Q: The target is a DUF3572 family protein from an unclassified Thermopetrobacter, possibly just one domain of it: MGAGMKHKGMPDAEVSAALALRALEWLLRDDGRRERFMAMTGCGPEDLRAAAEAPWLLVAVLDYLLGDESLLLAFCADCDIAPDMPRLAHLRLTRS

The starting binder is a nanobody, numbered sequentially rather than by an antibody scheme: EVQLVESGGGLVQAGGSLRLSCVASGITIGGGLYAWYRQPPGNERDWVATIIGGWPLYADSVKGRFTVSRDNAKNTLYLQMNSLEPEDTATYYCWDLINNIWGQGTLVTVSS

Folding the sequences together gives this model.
């Protein structure tokens, strides 16, 4: 998923979903980030399991990151992602 | 209690193939978020692949060579590794992202 889409305009739906899934993985692999994500979003393990196959989880992950600039920038740095890509992915996944 | 147990590692020559298995107990694998990571000797764990539902994602370094899959009937995740290179030498771990449970790892050594 660090698949080379760093800064090339609007990502398609597949690239956007992949970025959101990478962000979810990044949030869950660190104990502190995991705990804070679950507390702040109200999502427990059963919610995540039910939502793993649904697009609303992907949007929720990006919403969470976009609401915390320090966290967003850390994700982008750790995963070598252009800082505007999470916002663009969010826009793509929220279009009808 | 939930456990993940990896197997299938071993010594293989460059260009060869291995299939790793991650057998879950105490939980049904279907519908979860699972990942494969690897830790090369003397290095940190690196992401290899993630499977969410039926959607696989891969690190650039393994794309086209590795395939992650799930067999719900056997409650097992697989990592099919083809065209192995010495750089793939590592201990491979499976990870249940939702429950934050790691397996013990299985060693893969790729000789040149």
């Amino acid at each position: 998923m660090g698949a080379g889409m760093k800064h090339k305009g609007m990502p398609d739906a597949e690239v956007s979903a992949a970025l959101a899934l990478r962000a979810l993985e990044w949030l869950l692999r660190d104990d502190g980030r995991r705990e804070r994500f679950m507390a702040m979003t109200g999502c427990g393990p059963e919610d995540l399991r039910a939502a793993a196959e649904a697009p609303w989880l992907l949007v929720a992950v990006l919403d969470y990151l976009l609401g915390d600039e320090s966290l967003l920038l850390a994700f982008c740095a750790d995963c070598d992602i252009a800082p505007d890509m999470p916002r663009l992915a969010h826009l793509r996944l929220t279009r009808s | 209690e939930v456990q993940l147990v990896e197997s299938g590692g071993g010594l293989v020559q460059a260009g060869g193939s291995l299939r790793l298995s991650c057998v879950a107990s105490g939980i049904t694998i279907g519908g979860g978020l699972y990942a494969w990571y690897r830790q090369p000797p003397g290095n940190e764990r690196d992401w290899v692949a993630t499977i969410i539902g039926g959607w696989p994602l891969y690190a650039d370094s393994v794309k086209g060579r590795f395939t992650v899959s799930r067999d719900n009937a056997k409650n097992t995740l697989y990592l099919q590794m083809n065209s192995l290179e010495p750089e793939d030498t590592a201990t491979y771990y499976c990870w249940d992202l939702i429950n934050n449970i790691w397996g013990q790892g299985t060693l893969v050594t790729v000789s040149s």

Where does it sit?

A: On a mostly helical surface, where the target's nonpolar L21, L24 and L48 lie among charged residues such as E25, R34 and R49. All three of the binder's CDR loops and part of its framework take part. Every structure and binding change here is computed, and none is measured.

Q: What is the impact of the binder mutations T28M and N99Y together?

A: Predicted binding strength is essentially unaffected. In CDR1, M28 makes a backbone hydrogen bond to the target's R49, which threonine only grazes. In CDR3, Y99 rests against the target's P45 and R49, where asparagine has only faint contact. Other contacts shift too, with no net benefit, so the starting sequence remains the working design.

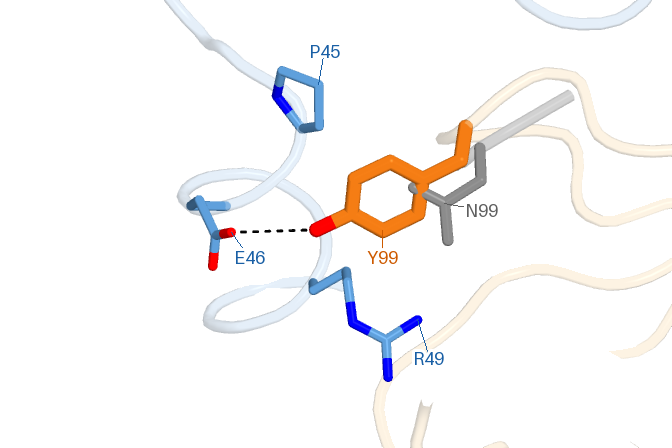
N99Y, with the old side chain in gray, the new one in orange, and target residues P45, E46 and R49 in blue. The close-ups each come from a single predicted structure, whose polar contacts are dashed; the discussion ignores those that don't recur across predictions.

Q: Evaluate the effect of G32P on affinity.

A: Predicted affinity decreases. G32 in CDR1 only brushes the target's R49, and the mutant has no reliable placement on the target. Proline may restrict a backbone that needs glycine's freedom, though no contact shows this. Glycine stays.

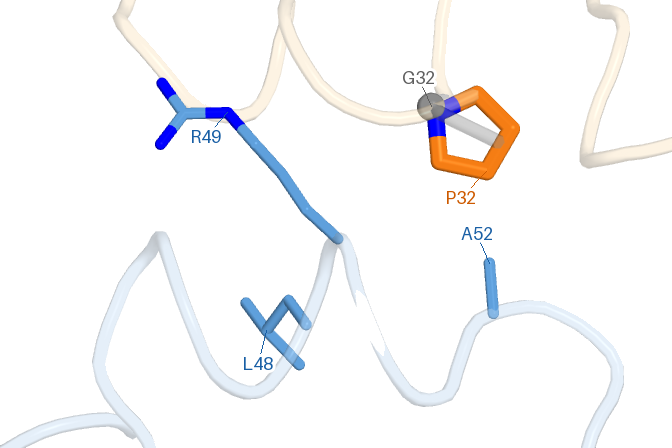
G32P, with target residues L48, R49 and A52.

Q: Suppose G54D is introduced. What happens to binding?

A: It is predicted to weaken, so the mutation is dropped. G54 in CDR2 has no consistent contact in the working design, and the mutant's binding position is uncertain. Contacts don't explain the loss; perhaps the loop accommodates a side chain poorly here.

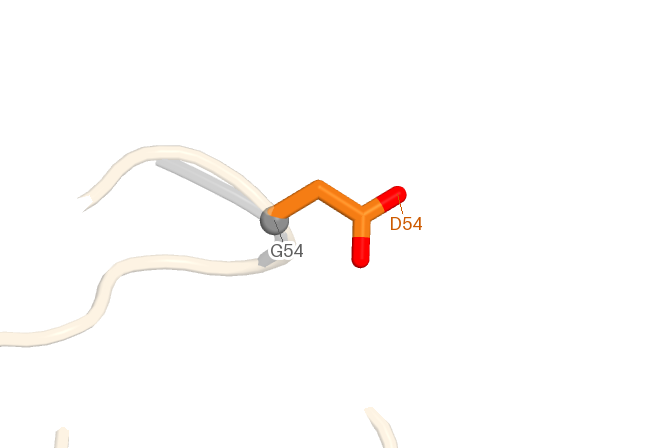
G54D laid onto the working design's pose, with no target residue near enough to draw.

Q: What is your best estimate for N99W: does it strengthen, weaken or preserve binding?

A: It preserves it, by this prediction. Tryptophan replaces asparagine's glancing contacts by lying against the target's P45 and E46, while the binder's L33 loses touch with the target's A52. Aromatic bulk at 99 seems to offer little, and it isn't kept.

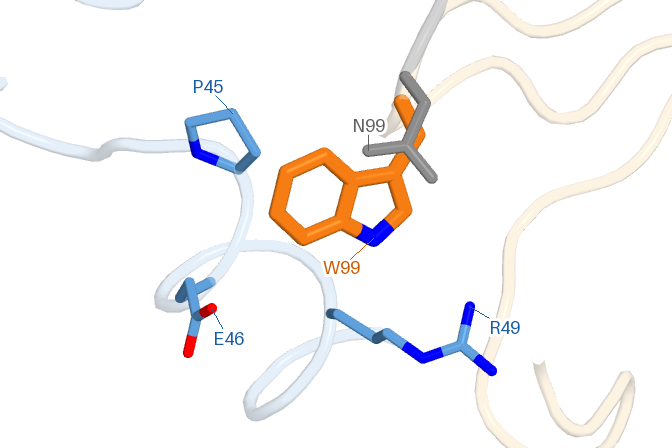
N99W, with target residues P45, E46 and R49.

Q: Tell me if L33M compromises binding.

A: It doesn't; predicted binding strengthens. Leucine at this CDR1 position touches the target's L24 and A52. Methionine keeps both and reaches L48, suggesting that its longer, flexible chain fits this nonpolar patch better. The backbone of the binder's G54 also gains a hydrogen bond to the target's E53. L33M enters the working design.

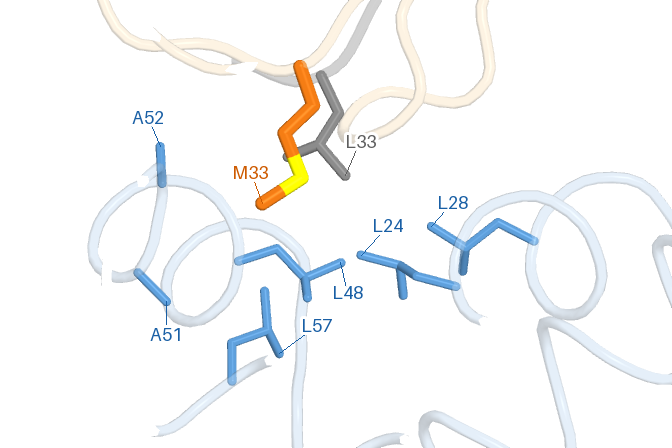
L33M, with target residues L24, L28, L48, A51, A52 and L57.

Q: I wonder whether N100R makes this a weaker binder.

A: Yes, a far weaker one in the prediction. N100 in CDR3 lies against the target's R34, and the mutant cannot be placed with confidence. A long, positive side chain beside that arginine could cause both crowding and repulsion. Asparagine stays.

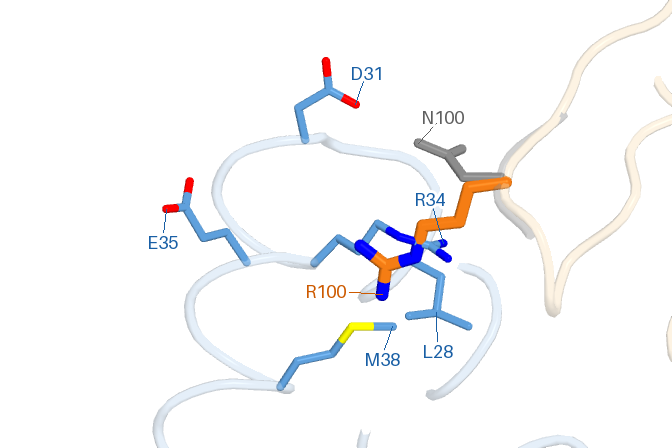
N100R laid onto the working design's pose, with target residues including D31, R34 and E35.

Q: Identify the impact of N99D on binding strength.

A: Computed binding strength increases. Asparagine only skims the target's R34 and R49, whereas aspartate forms a salt bridge with R49. The two side chains are nearly the same size, so the negative charge is the likely benefit. N99D joins L33M in the working design.

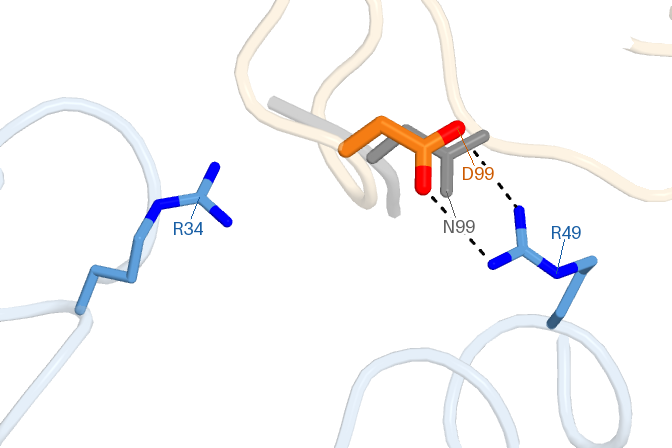
N99D, with target residues R34 and R49.

Q: How does L97M affect affinity?

A: Predicted affinity increases, and the mutation is carried forward. Either residue at this CDR3 position sits against the target's E25 and L28 and makes a backbone hydrogen bond to R34. Methionine may settle more comfortably, but the unchanged contacts don't account for the gain.

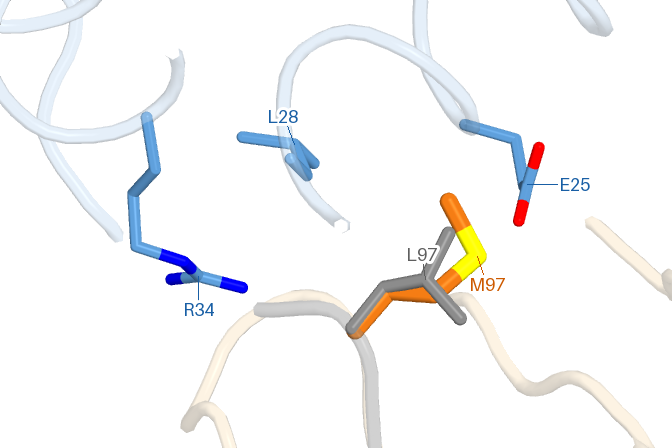
L97M, with target residues E25, L28 and R34.

Q: What would happen with I52V?

A: Little change is expected. Valine is a carbon smaller, yet it reaches the same target residues from CDR2, L21 and A52. The extra carbon appears dispensable, but removing it gains nothing, so isoleucine remains.

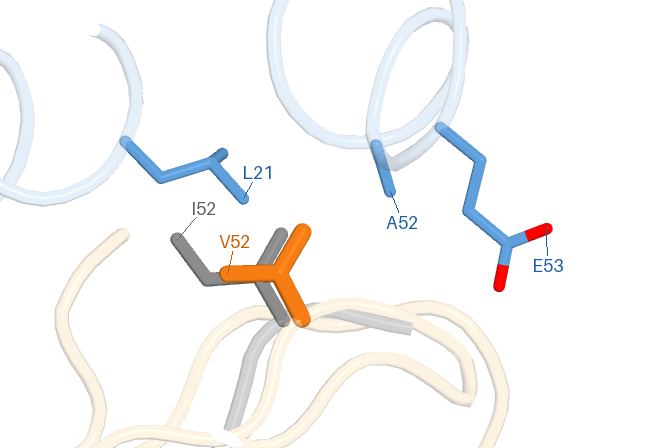
I52V, with target residues L21, A52 and E53.

Q: Do G30S and P56M together strengthen, weaken or preserve binding?

A: They strengthen it, by this computed estimate. Neither position 30 in CDR1 nor 56 in CDR2 holds a lasting target contact, before or after. An indirect effect on loop shape is possible, and neither mutation can be credited alone. Both enter the working design.

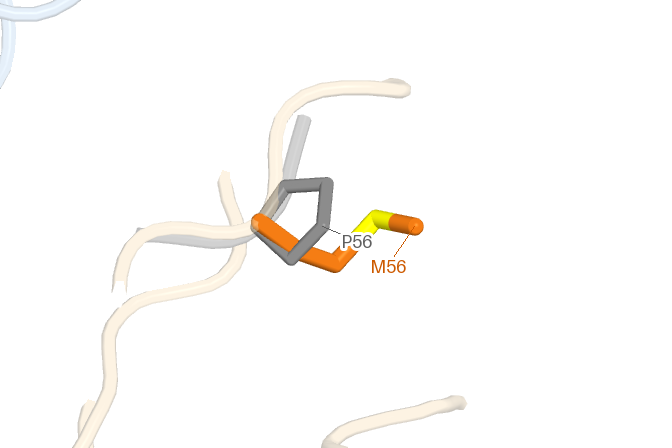
P56M, with no target residue near enough to draw.

Q: Does W55V compromise binding?

A: No, predicted binding is intact. The CDR2 tryptophan spreads over the target's E14, A17 and L21, while valine keeps L21 and picks up E53. The large ring seems less important than its footprint suggests, or the new contact compensates. The working design retains W55.

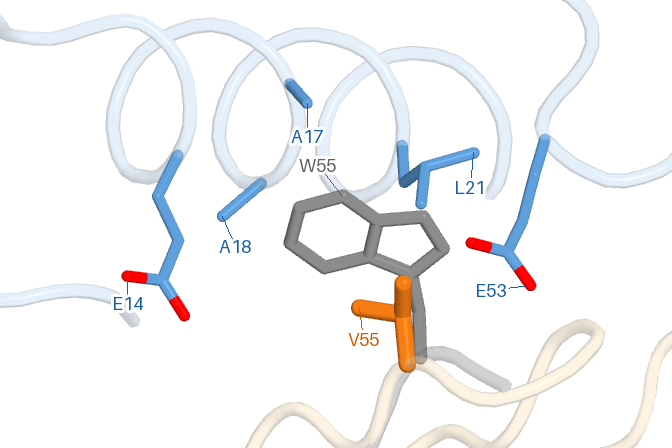
W55V, with target residues E14, A17, A18, L21 and E53.

Q: Might the mutant with G54K and L57Q be a weaker binder?

A: Yes, it is modelled as weaker. G54's backbone hydrogen bond to the target's E53 disappears, and lysine hardly meets that glutamate despite its opposite charge. The binder's L57 touches the target's M1, A18, L21 and R22; glutamine keeps only A18, hydrogen bonding to its backbone. The binder's W55 also loses the target's E14. Either mutation could be responsible, and neither is kept.

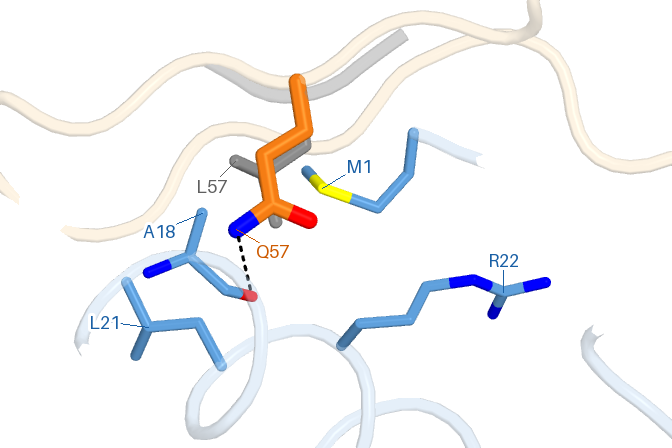
L57Q, with target residues M1, A18, L21 and R22.

Q: What impact does A59L have on binding strength?

A: Predicted strength is about the same. This CDR2 alanine just brushes the target's M1, and leucine finds no stable partner, so the position looks peripheral. Alanine stays.

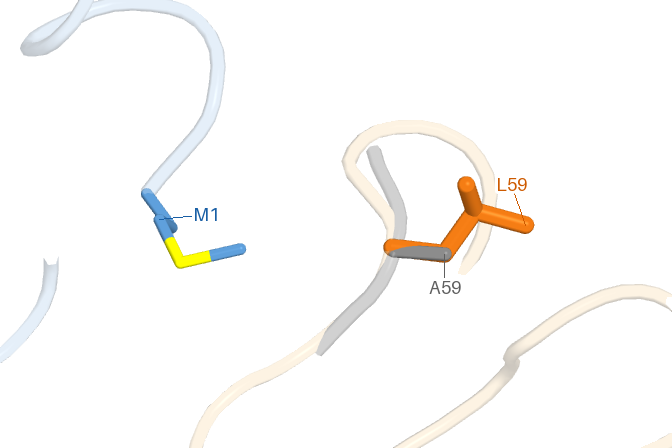
A59L, with target residue M1.

Q: Evaluate the effect of D99H.

A: Computed affinity decreases. Histidine gives up the salt bridge to the target's R49 and only grazes R34. A new backbone hydrogen bond from the binder's S30 to R49 apparently cannot compensate. This supports the value of negative charge at 99, and aspartate is retained.

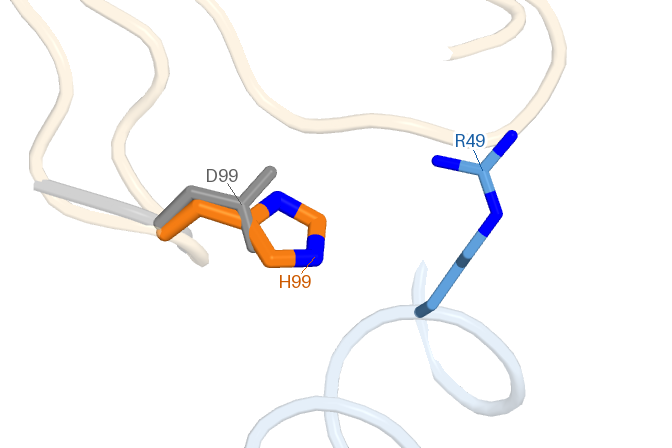
D99H, with target residue R49.

Q: Suppose D99E and N100Y are introduced together. What happens?

A: Binding is expected to weaken greatly. Glutamate preserves the salt bridge to the target's R49. Tyrosine, like N100, hydrogen bonds to the target's D31 and touches R34, and it adds a bond to the backbone of R29. However, the binder's M97 and I98 both lose their backbone hydrogen bonds to R34. The larger side chains may displace CDR3, though their effects can't be separated. Both are discarded.

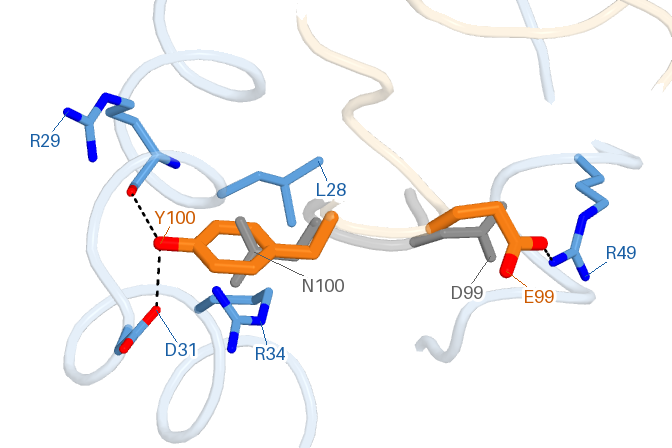
N100Y and D99E, with target residues L28, R29, D31, R34 and R49.

Q: What is your estimate for I98D with N100L?

A: The pair weakens binding sharply, by this prediction. I98 normally nestles against the target's P45, L48 and R49, and N100 hydrogen bonds to the target's D31. The mutant has no dependable pose to inspect. Plausibly, aspartate puts a charge against a largely nonpolar surface while leucine removes a polar partner, but their shares are unknown. Neither is adopted.

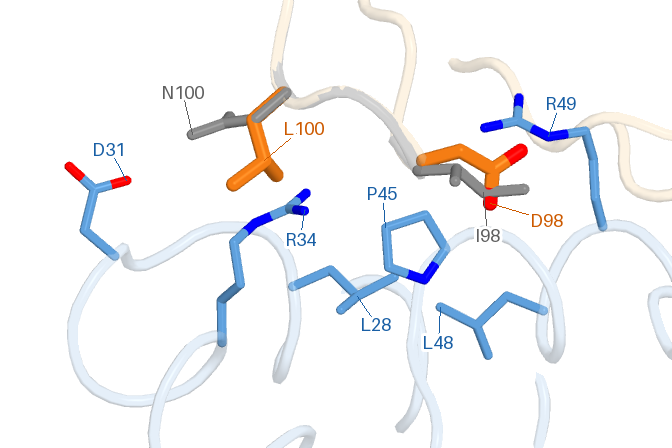
I98D and N100L laid onto the working design's pose, with target residues including D31, R34, P45, L48 and R49.

Q: Tell me if Y58H compromises binding.

A: No, modelled binding holds. The backbone of Y58 in CDR2 hydrogen bonds to that of the target's M1, whereas histidine has no persistent contact. That bond to the target's terminus probably contributes little. Tyrosine remains.

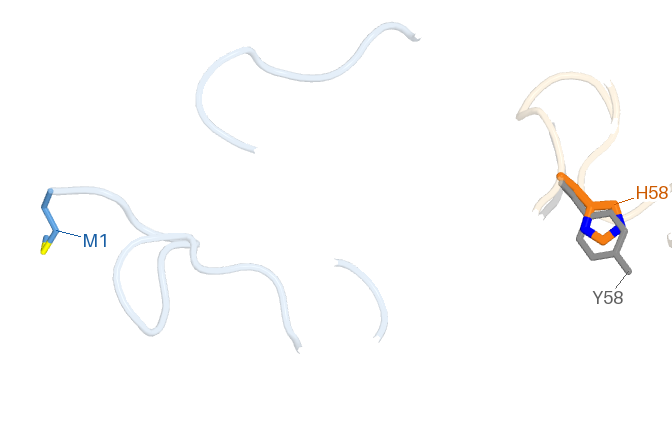
Y58H, with target residue M1.

Q: Could you tell me whether M33F makes a weaker binder?

A: Yes, it is predicted to be weaker. Phenylalanine keeps methionine's contacts with the target's L24, L48 and A52 and adds the target's L57, so contacts alone don't explain the decline. The rigid ring may fit less easily than a flexible chain. Methionine stays.

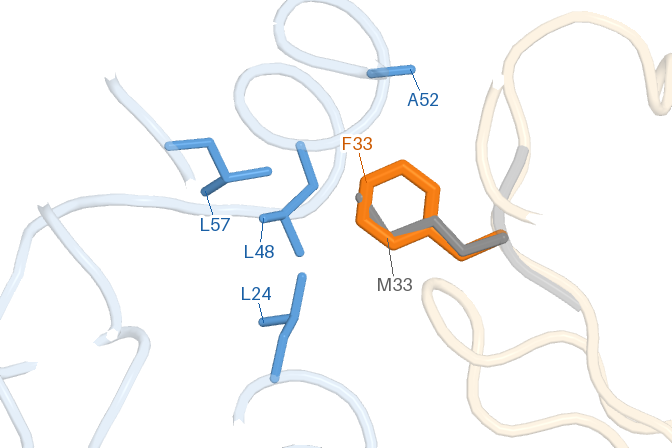
M33F, with target residues L24, L48, A52 and L57.

Q: Which design comes out best overall?

A: The one carrying G30S, L33M, P56M, L97M and N99D. It is predicted to bind far better than the starting nanobody, with a confidently modelled interface. Its sequence is: EVQLVESGGGLVQAGGSLRLSCVASGITISGGMYAWYRQPPGNERDWVATIIGGWMLYADSVKGRFTVSRDNAKNTLYLQMNSLEPEDTATYYCWDMIDNIWGQGTLVTVSS

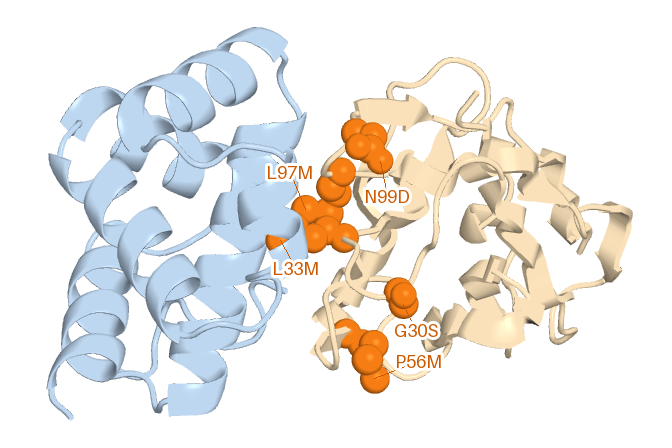
The final complex, with the target in pale blue, the binder in pale orange, and side chains that differ from the start as orange spheres.

Q: What does this target want from a binder?

A: The predictions favor flexible nonpolar side chains on its leucine patches, with polar partners for the charges nearby. Methionine does better than leucine or phenylalanine at binder position 33, against the target's L24, L48 and A52, and better than leucine at 97, against E25 and L28. In the rest of that CDR3 stretch, they favor nonpolar I98, an aspartate at 99 to pair with the target's R49, and small, polar N100 beside D31 and R34, with the backbone bonds from 97 and 98 to R34 intact.

The binder's Y37 and W95 also meet the target's E25 and R29, though no mutant tests them. The predictions support keeping the binder's G32, G54 and L57, and taking S30 and M56 as a pair, while positions 52, 55, 58 and 59 tolerate the substitutions tried. They disfavor proline at 32, aspartate at 54, losing the negative charge at 99, and especially arginine at 100. Lysine at 54, glutamine at 57, aspartate at 98, and tyrosine or leucine at 100 are also suspect, though only on the evidence of paired mutations.